# Reading a binding site on a DUF2155 protein, one substitution at a time

A single tryptophan stands out at this site on a bacterial DUF2155 domain-containing protein, set among phenylalanines, a methionine and an isoleucine. The partner is a small designed protein, a minibinder of 93 residues, which lays strands and a helix against the target.

Target sequence: MVHQVISVSFLASVLSACQERTEKPHDKLQPSTSHRTTKEKTVIVPPDVIRRWKAVRIAVIDKTRGTENIYVVPIGATFPVPSSALSITVEAFLPAFTMEGATITTSSNELVNPGAKVRISEHGSTVFQGWLFSKFPNTHAVTNPKYGFSLIGVVPASR

Starting design: MSINYIYEAPNLTEEEAIEIAKEAFSEFGLEDLIEEVKEKIEEVKKKGLVTFEAKKVEDGNAYSVIIMIQYDKKNDSIDFFLQILESESEEEQ

A model of the two together, with the target as the first chain:
């Protein structure tokens, strides 16, 4: 990428003049009403969601090979991605991602804002731990030099 | 190496949500995203939930940001979710 204009949904590129590590002025600044955390909110998945949805469809883009493959990953399982050192664990799925105070849950069992909480590792080292949202399929476009991951669908449980 | 940071805060006023976003963004040089946060906050009482995504590459680091802002009618307040993925943006060589 010669220029980052394409990947920015918003603001102009930054002047790269910074050779010094400018001290970020955030000494003991604390939010007045919150605490930041690297941990997730409490996730509550209603039983009817667990009964209805068994797996998610995750597209894995291999940027080195120029390929894209779609895998069906069972919810709650760790899935080794074929022909790679990748492993995907899908910890939870919410068809309609919503927040209720300190909890993350779903507002319905309809696919109106699908989100999957995942852990992805390469050679046993975590390369992503967080949420994939079907609305934002390009989450990894600029942050992983080898792979992109996107939630592109969900598989209902067979009855 | 990629590092995920998740910021969450319930029961916020609009001003508090903006300040939390400012602090989180300042840690990563993402302050230019604040104007869109303000815009989404203005929308949230009508829409209930507003979301947006941004990407930025700066000084050898790459950032992917997902923001969800939700109006909590029960408490007349804002719930805020921010996911920042930070990694080194070394190009394939």
């Amino acid at each position: 990428m010669v220029h980052q204009v394409i990947s920015v949904s918003f603001l102009a590129s930054v002047l790269s003049a910074c050779q010094e590590r400018t001290e970020k002025p955030h000494d003991k600044l604390q939010p007045s009403t919150s605490h930041r955390t690297t941990k997730e909110k409490t996730v509550i998945v209603p039983p009817d969601v667990i009964r209805r949805w068994k797996a998610v469809r995750i597209a894995v883009i291999d940027k080195t090979r120029g390929t894209e493959n779609i895998y069906v990953v069972p919810i709650g399982a760790t899935f080794p991605v074929p022909s790679s050192a990748l492993s995907i664990t899908v910890e939870a799925f919410l068809p309609a991602f919503t927040m209720e105070g300190a909890t993350i849950t779903t507002s319905s069992n309809e696919l109106v804002n699908p989100g999957a909480k995942v852990r992805i590792s390469e050679h046993g080292s975590t390369v992503f731990q967080g949420w994939l949202f079907s609305k934002f399929p390009n989450t990894h476009a600029v942050t992983n030099p080898k792979y992109g991951f996107s939630l592109i669908g969900v598989v209902p449980a067979s009855r | 190496m990629s590092i995920n940071y998740i910021y969450e805060a319930p029961n916020l006023t609009e001003e508090e949500a903006i300040e939390i976003a400012k602090e989180a963004f300042s840690e990563f040089g993402l302050e230019d995203l604040i104007e869109e946060v303000k815009e989404k906050i203005e929308e949230v009482k009508k829409k209930g939930l507003v979301t947006f995504e941004a990407k930025k590459v700066e000084d050898g680091n790459a950032y992917s940001v997902i923001i969800m802002i939700q109006y909590d009618k029960k408490n007349d307040s804002i719930d805020f979710f921010l996911q920042i993925l930070e990694s080194e943006s070394e190009e394939e060589q």

That tryptophan is the target's W131. Around it lie F97, M99, I104 and F133, a greasy, aromatic patch. Further along, F136, N138, T139, V142 and T143 offer a mixed surface with exposed backbone, and lysines such as K39 and K41 add positive charge. In the starting design, binder residue F81 sits on the aromatic patch, while Q83, Q70, K55 and several serines hydrogen-bond to target backbone.

All structures and all rises or falls in binding below come from computation; no experiment has checked them. Each mutant is compared with the incumbent, the best design so far, and replaces it only if it scores above it.

## Binder strands 2 and 4, facing F136 and W131

What happens with E to I at position 53? E53 lies on binder strand 2, where its side chain packs against the target's F136.

Result: the mutant is predicted to be deleterious, by a clear margin, and the incumbent stays. The model gives no trustworthy placement for I53, so its contacts cannot be read. Isoleucine is greasy and might be expected to suit a phenylalanine, so the contacts leave this loss unexplained.

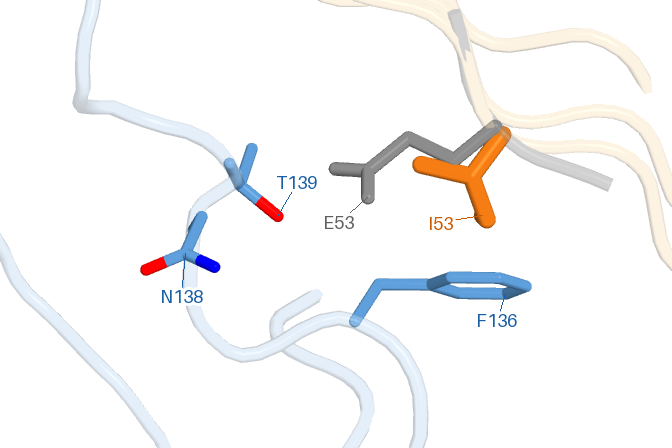
E53I, with the old side chain in gray, the new one in orange and the target's F136, N138 and T139 in blue, laid onto the earlier design's pose. Dashes in these pictures mark polar contacts in a single prediction; the discussion ignores those that don't recur across predictions.

Q83, on binder strand 4, packs on the target's W131 and its side chain hydrogen-bonds to that residue's backbone. What does Q to K at position 83 do?

Result: computed binding goes down sharply, and Q83 is retained. No reliable pose emerges for the lysine. A likely reason is that a neutral amide, able to hydrogen-bond without carrying a charge, suits this spot better than a charged amine.

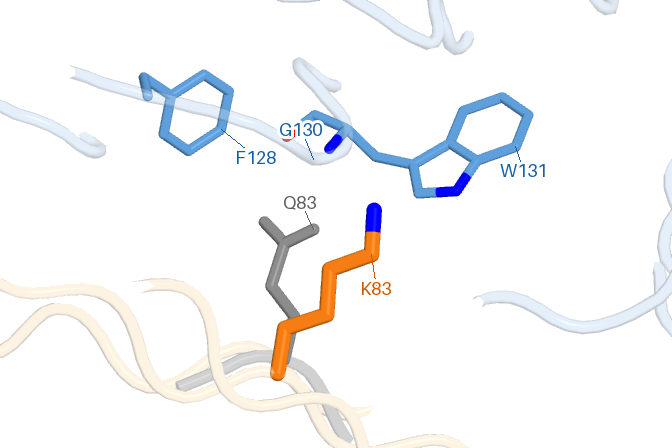
Q83K laid onto the earlier design's pose, with the target's F128, G130 and W131.

Consider E to A at position 58. E58 is at the far end of binder strand 2 and has no steady contact with the target. Does trimming it matter?

Result: yes, the mutant is inferior by the score, plainly so, and is set aside. A58 touches nothing on the target either, though the binder's pose shifts. Direct contacts do not account for the drop.

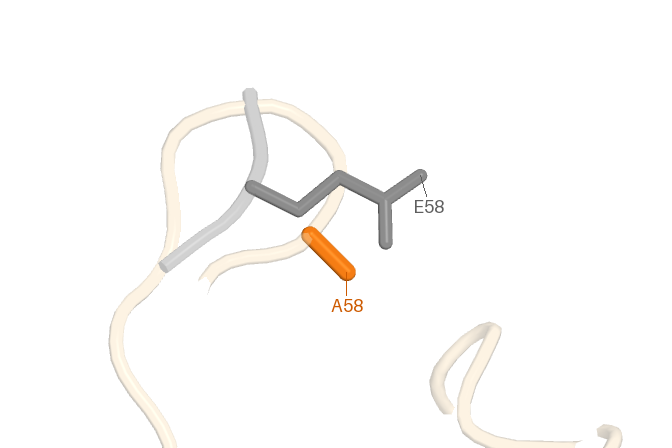
E58A, with the old binder laid onto the new pose; no target residue is close enough to be drawn.

F81, on binder strand 4, packs on the target's F97, M99, I104, W131 and F133. How does the larger aromatic ring fare, with F to W at position 81?

Result: the mutant is predicted to bind far more weakly, so the phenylalanine remains. The model finds no dependable placement for W81. Both side chains are aromatic, so size is the probable problem: the space that holds phenylalanine may not admit the bulkier tryptophan.

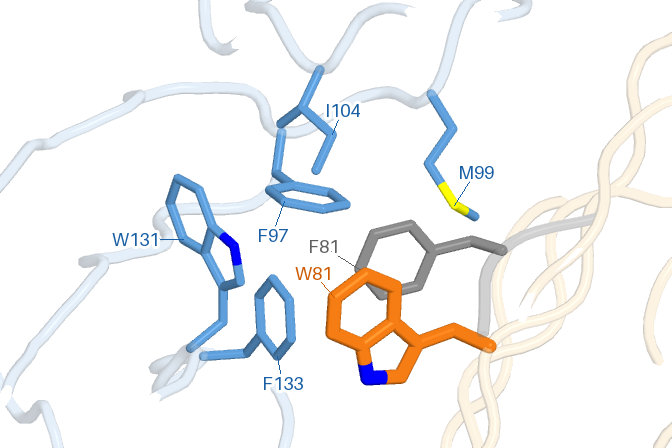
F81W beside the target's F97, M99, I104, W131 and F133.

## Binder strand 1, the end of strand 2, and strand 3

I6, on binder strand 1, packs against the target's E40. Is a polar side chain acceptable there, with I to N at position 6?

Result: the mutant scores clearly below the incumbent and is dropped. N6 has no lasting target contact. Elsewhere, binder K55 loses its packing on N138 and V142, and A62 loses V142, while L85 gains V142. Asparagine is shorter and more polar than isoleucine, which probably costs the packing at this position.

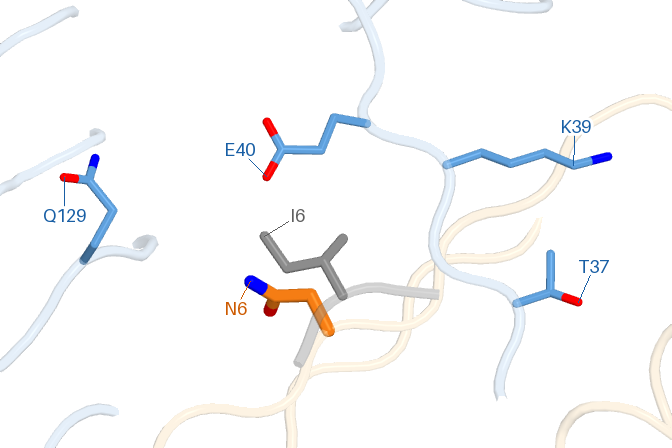
I6N near the target's T37, K39, E40 and Q129.

Position 58 again, this time with E to R. The glutamate still makes no steady target contact. Does a long, positively charged side chain fare differently from alanine?

Result: it does not; computed binding goes down, again by a plain margin, and E58 stays. R58 gains no steady contact. The pose moves, and binder K55 loses A141, A62 loses V142 and F81 loses I104. Alanine and arginine share one feature, the loss of the negative charge, but with no contact to point to, its role is only a guess.

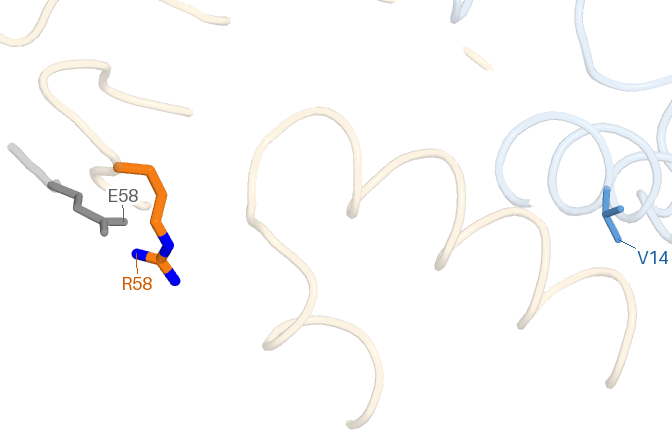
E58R, with the target's V14.

Q70, on binder strand 3, hydrogen-bonds to the target's T98 and to the backbone of M99, and packs on M99. What follows from Q to S at position 70?

Result: the substitution is predicted to be deleterious, clearly though not drastically, and is not kept. S70 still packs on M99, but both hydrogen bonds are gone. Serine is polar too, so the likely shortfall is length. Other contacts also shift: K55 and A62 both lose V142, while S2 gains T143 and I66 gains T139.

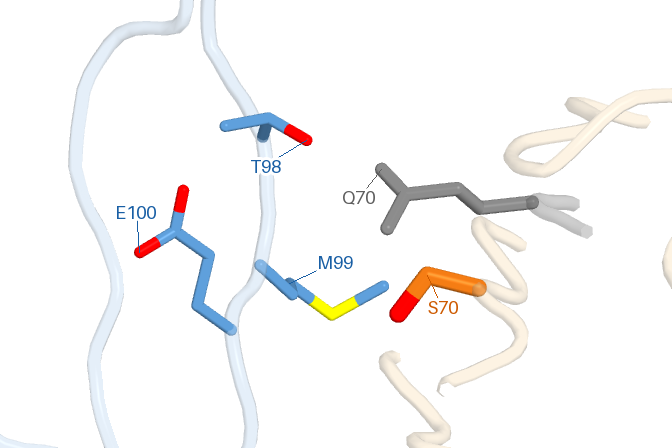
Q70S beside the target's T98, M99 and E100.

## Binder helix 1 and the strand before it

A24 sits on binder helix 1 without a steady target contact. What does A to R at position 24 do?

Result: the mutant is superior by the score, a plain gain, and becomes the new incumbent. Yet R24 makes no steady target contact either, and the one recorded change elsewhere is a loss, K55 letting go of A141. The contacts do not explain the improvement.

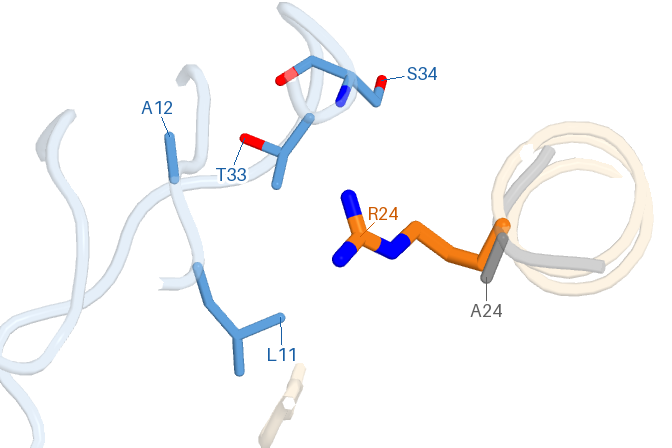
A24R, with the old binder laid onto the new pose and the target's L11, A12, T33 and S34 drawn.

With R24 in place, E8 on binder strand 1 packs on the target's I104. How does a ring compare with an acid here, with E to H at position 8?

Result: the mutant is predicted to bind more tightly, by a clear margin, and H8 is carried forward. The histidine packs on M99, A102 and I104. Binder Y5 also gains T33, while S64 gives up T139. A plausible reason is that an aromatic ring suits this largely nonpolar surface better than a charged carboxylate.

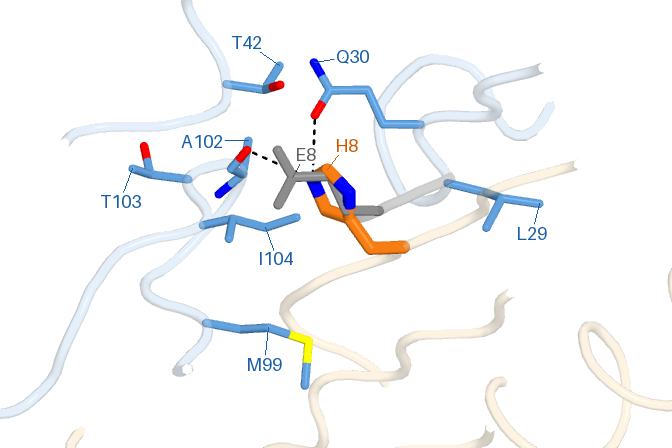
E8H near the target's M99, A102, T103 and I104, with L29, Q30 and T42 also drawn.

P10 closes binder strand 1 and packs on the target's G101. What if this compact residue becomes long and charged, with P to R at position 10?

Result: computed binding drops a long way, and the proline is kept. R10 still packs on G101, so that contact alone does not secure the interface. Binder Y5 loses T33, V57 loses V142 and F81 loses W131. The arginine's bulk and charge probably disturb the fit around it.

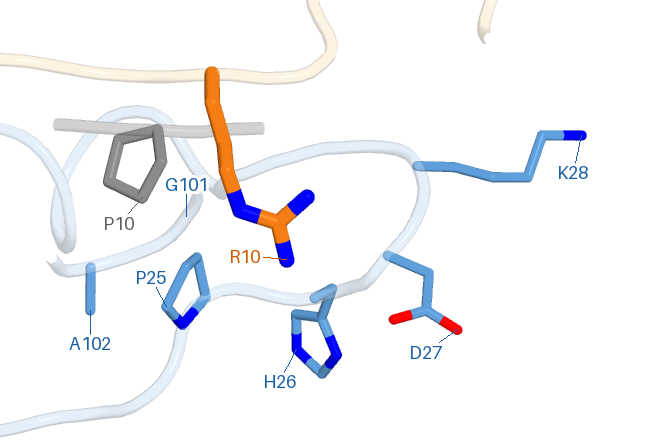
P10R among the target's P25, H26, D27, K28, G101 and A102.

## Return to the W131 backbone and strands 1 and 3

Q83 still packs on W131 and hydrogen-bonds to its backbone. Glutamate is nearly the same size as glutamine but negatively charged. Does Q to E at position 83 preserve the fit?

Result: the mutant is strongly inferior by the score, and the incumbent is unchanged. E83 has no pose worth trusting. Since lysine and glutamate both fail badly here in the predictions, the sign of the charge seems to matter less than its presence.

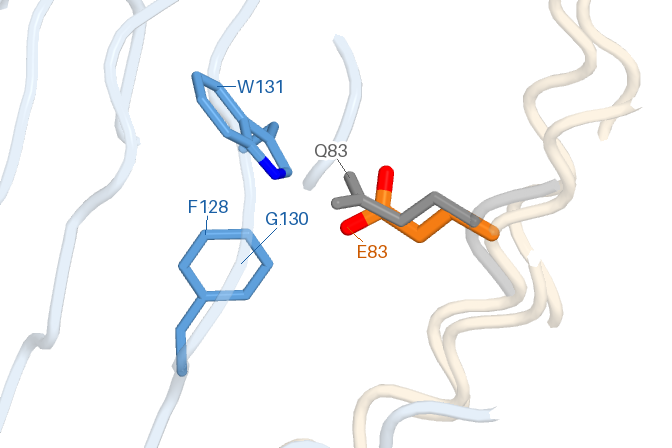
Q83E laid onto the earlier design's pose, with the target's F128, G130 and W131.

A9, on binder strand 1, grazes the target's K28 and L29. What does a longer, polar side chain bring, with A to Q at position 9?

Result: the mutant is predicted to bind much more weakly and is rejected. The model offers no firm placement for Q9. One possible reason is that an uncharged but polar side chain is poorly suited to this spot; its greater size is the other candidate.

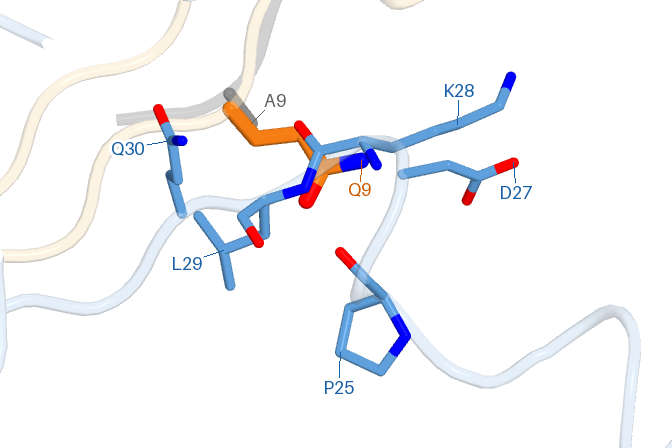
A9Q laid onto the earlier design's pose, near the target's P25, D27, K28, L29 and Q30.

Q70 keeps its hydrogen bonds to T98 and to the backbone of M99, as well as its packing on M99. Threonine has a hydroxyl like serine, plus a methyl group. How does Q to T at position 70 score?

Result: far below the incumbent, a heavier loss than serine's, so the glutamine holds its place. No confident reading of T70 is possible. Both short replacements fall short, which fits the idea that glutamine's reach matters here.

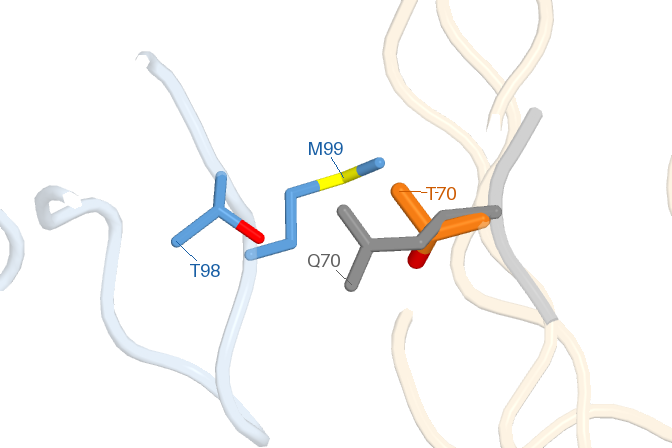
Q70T laid onto the earlier design's pose, with the target's T98 and M99.

Back to position 9, where alanine only skims K28 and L29. Now the substitution is A to I, which adds size without polarity. What is the effect?

Result: predicted to be beneficial, by a plain margin, and I9 joins the incumbent. The isoleucine has no steady target contact of its own. Binder S64 regains T139 and E90 gains P145, while Y5 loses T33. Set against glutamine's failure, this suggests that polarity, rather than size alone, is what position 9 tolerates poorly.

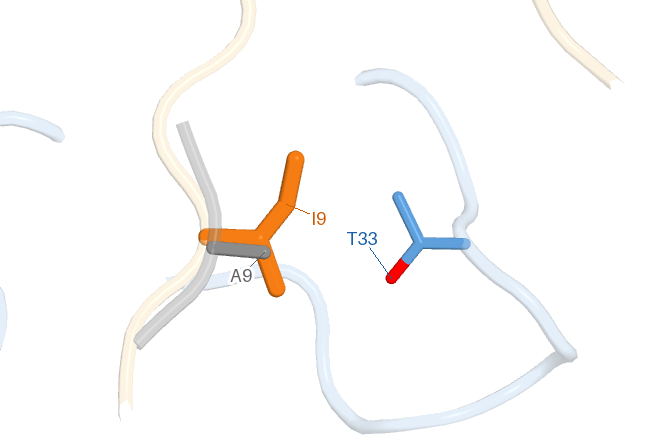
A9I, with the old binder laid onto the new pose and the target's T33 drawn.

## Binder strand 2 and the C-terminal end, facing N138 to P145

K55, on binder strand 2, hydrogen-bonds to the backbone of the target's N138 and packs on N138 and V142. Can a greasy side chain take over, with K to V at position 55?

Result: computed binding falls steeply, and K55 remains. V55 keeps V142 but loses N138 altogether, hydrogen bond included. New contacts with T139, a hydrogen bond from E53 and packing from I66, do not rescue the score. Valine cannot supply the side-chain hydrogen bond, which is the likeliest cost.

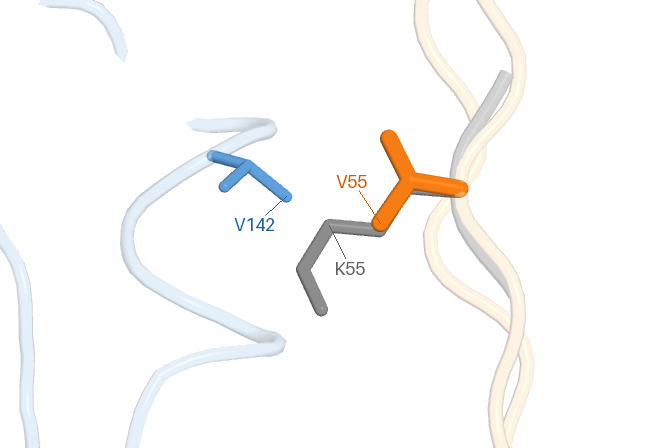
K55V, with the old binder laid onto the new pose and the target's V142 drawn.

S89 lies in the loop near the binder's C-terminal end, with no steady target contact. What does S to L at position 89 change?

Result: almost nothing; the mutant is predicted to be neutral, and the incumbent is kept. L89 makes only a marginal contact with V142, while neighboring E90 loses P145. The small gain and small loss may offset each other.

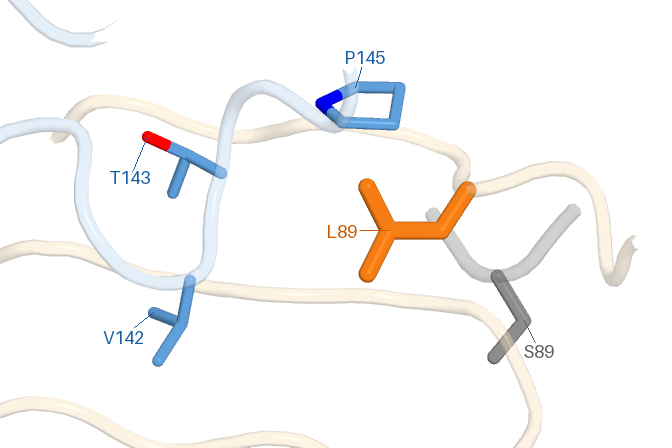
S89L near the target's V142, T143 and P145.

L85, on binder strand 4, packs on the target's F128 and T143. What happens when that greasy side chain becomes small and polar, with L to S at position 85?

Result: the mutant scores far below the incumbent and is discarded. S85 still touches T143 but no longer F128. Binder A62 loses V142 and T143, and I66 loses F136. Serine probably offers too little nonpolar surface for F128.

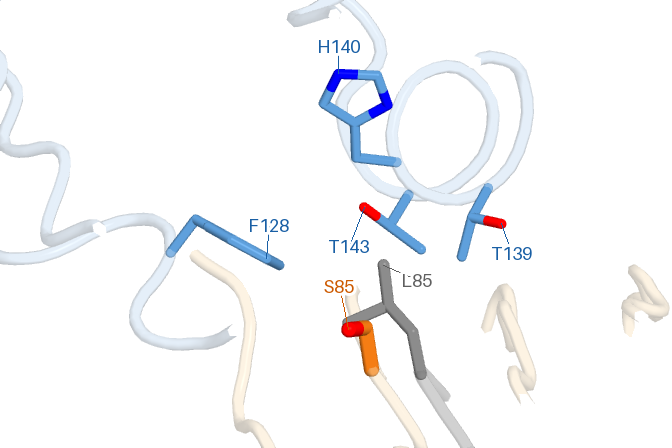
L85S beside the target's F128, T139, H140 and T143.

## The best design and what this target wants

The best design carries A24R, E8H and A9I together, and is predicted to bind far more tightly than the start.

Final design: MSINYIYHIPNLTEEEAIEIAKERFSEFGLEDLIEEVKEKIEEVKKKGLVTFEAKKVEDGNAYSVIIMIQYDKKNDSIDFFLQILESESEEEQ

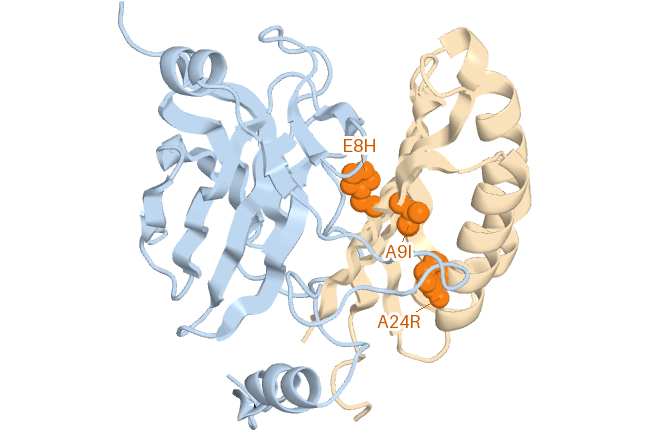
The whole final complex, target in pale blue and binder in pale orange, with the side chains that differ from the start as orange spheres.

The predictions favor a binder that matches each part of the site with its own chemistry. For the aromatic patch of F97, M99, I104, W131 and F133, they favor phenylalanine at position 81, not the larger tryptophan. Leucine at 85, facing F128 and T143, and isoleucine at 6 both score above the one polar replacement tried at each.

Exposed target backbone calls for side chains that can hydrogen-bond. At 83, neutral glutamine is favored over either charge. At 70, glutamine is favored over shorter serine and threonine. At 55, lysine, reaching N138, is favored over valine. S2, N4, S64 and S87 make similar backbone bonds in the final model, though none of them was varied.

On strand 1, the predictions favor histidine at 8, nonpolar isoleucine over glutamine at 9, and proline over arginine at 10. Arginine at 24 and glutamate at 58 are favored without a contact to explain why, and glutamate at 53 is favored over isoleucine for reasons equally unclear. Position 89 seems indifferent to the one change tried.

What to avoid, on this evidence, is charge beside the W131 backbone, extra bulk at 81, and trading a hydrogen-bonding side chain for a shorter or greasy one. Keeping a single contact is not enough: arginine at 10, valine at 55 and serine at 85 each keep one, and each is still predicted to bind much more weakly.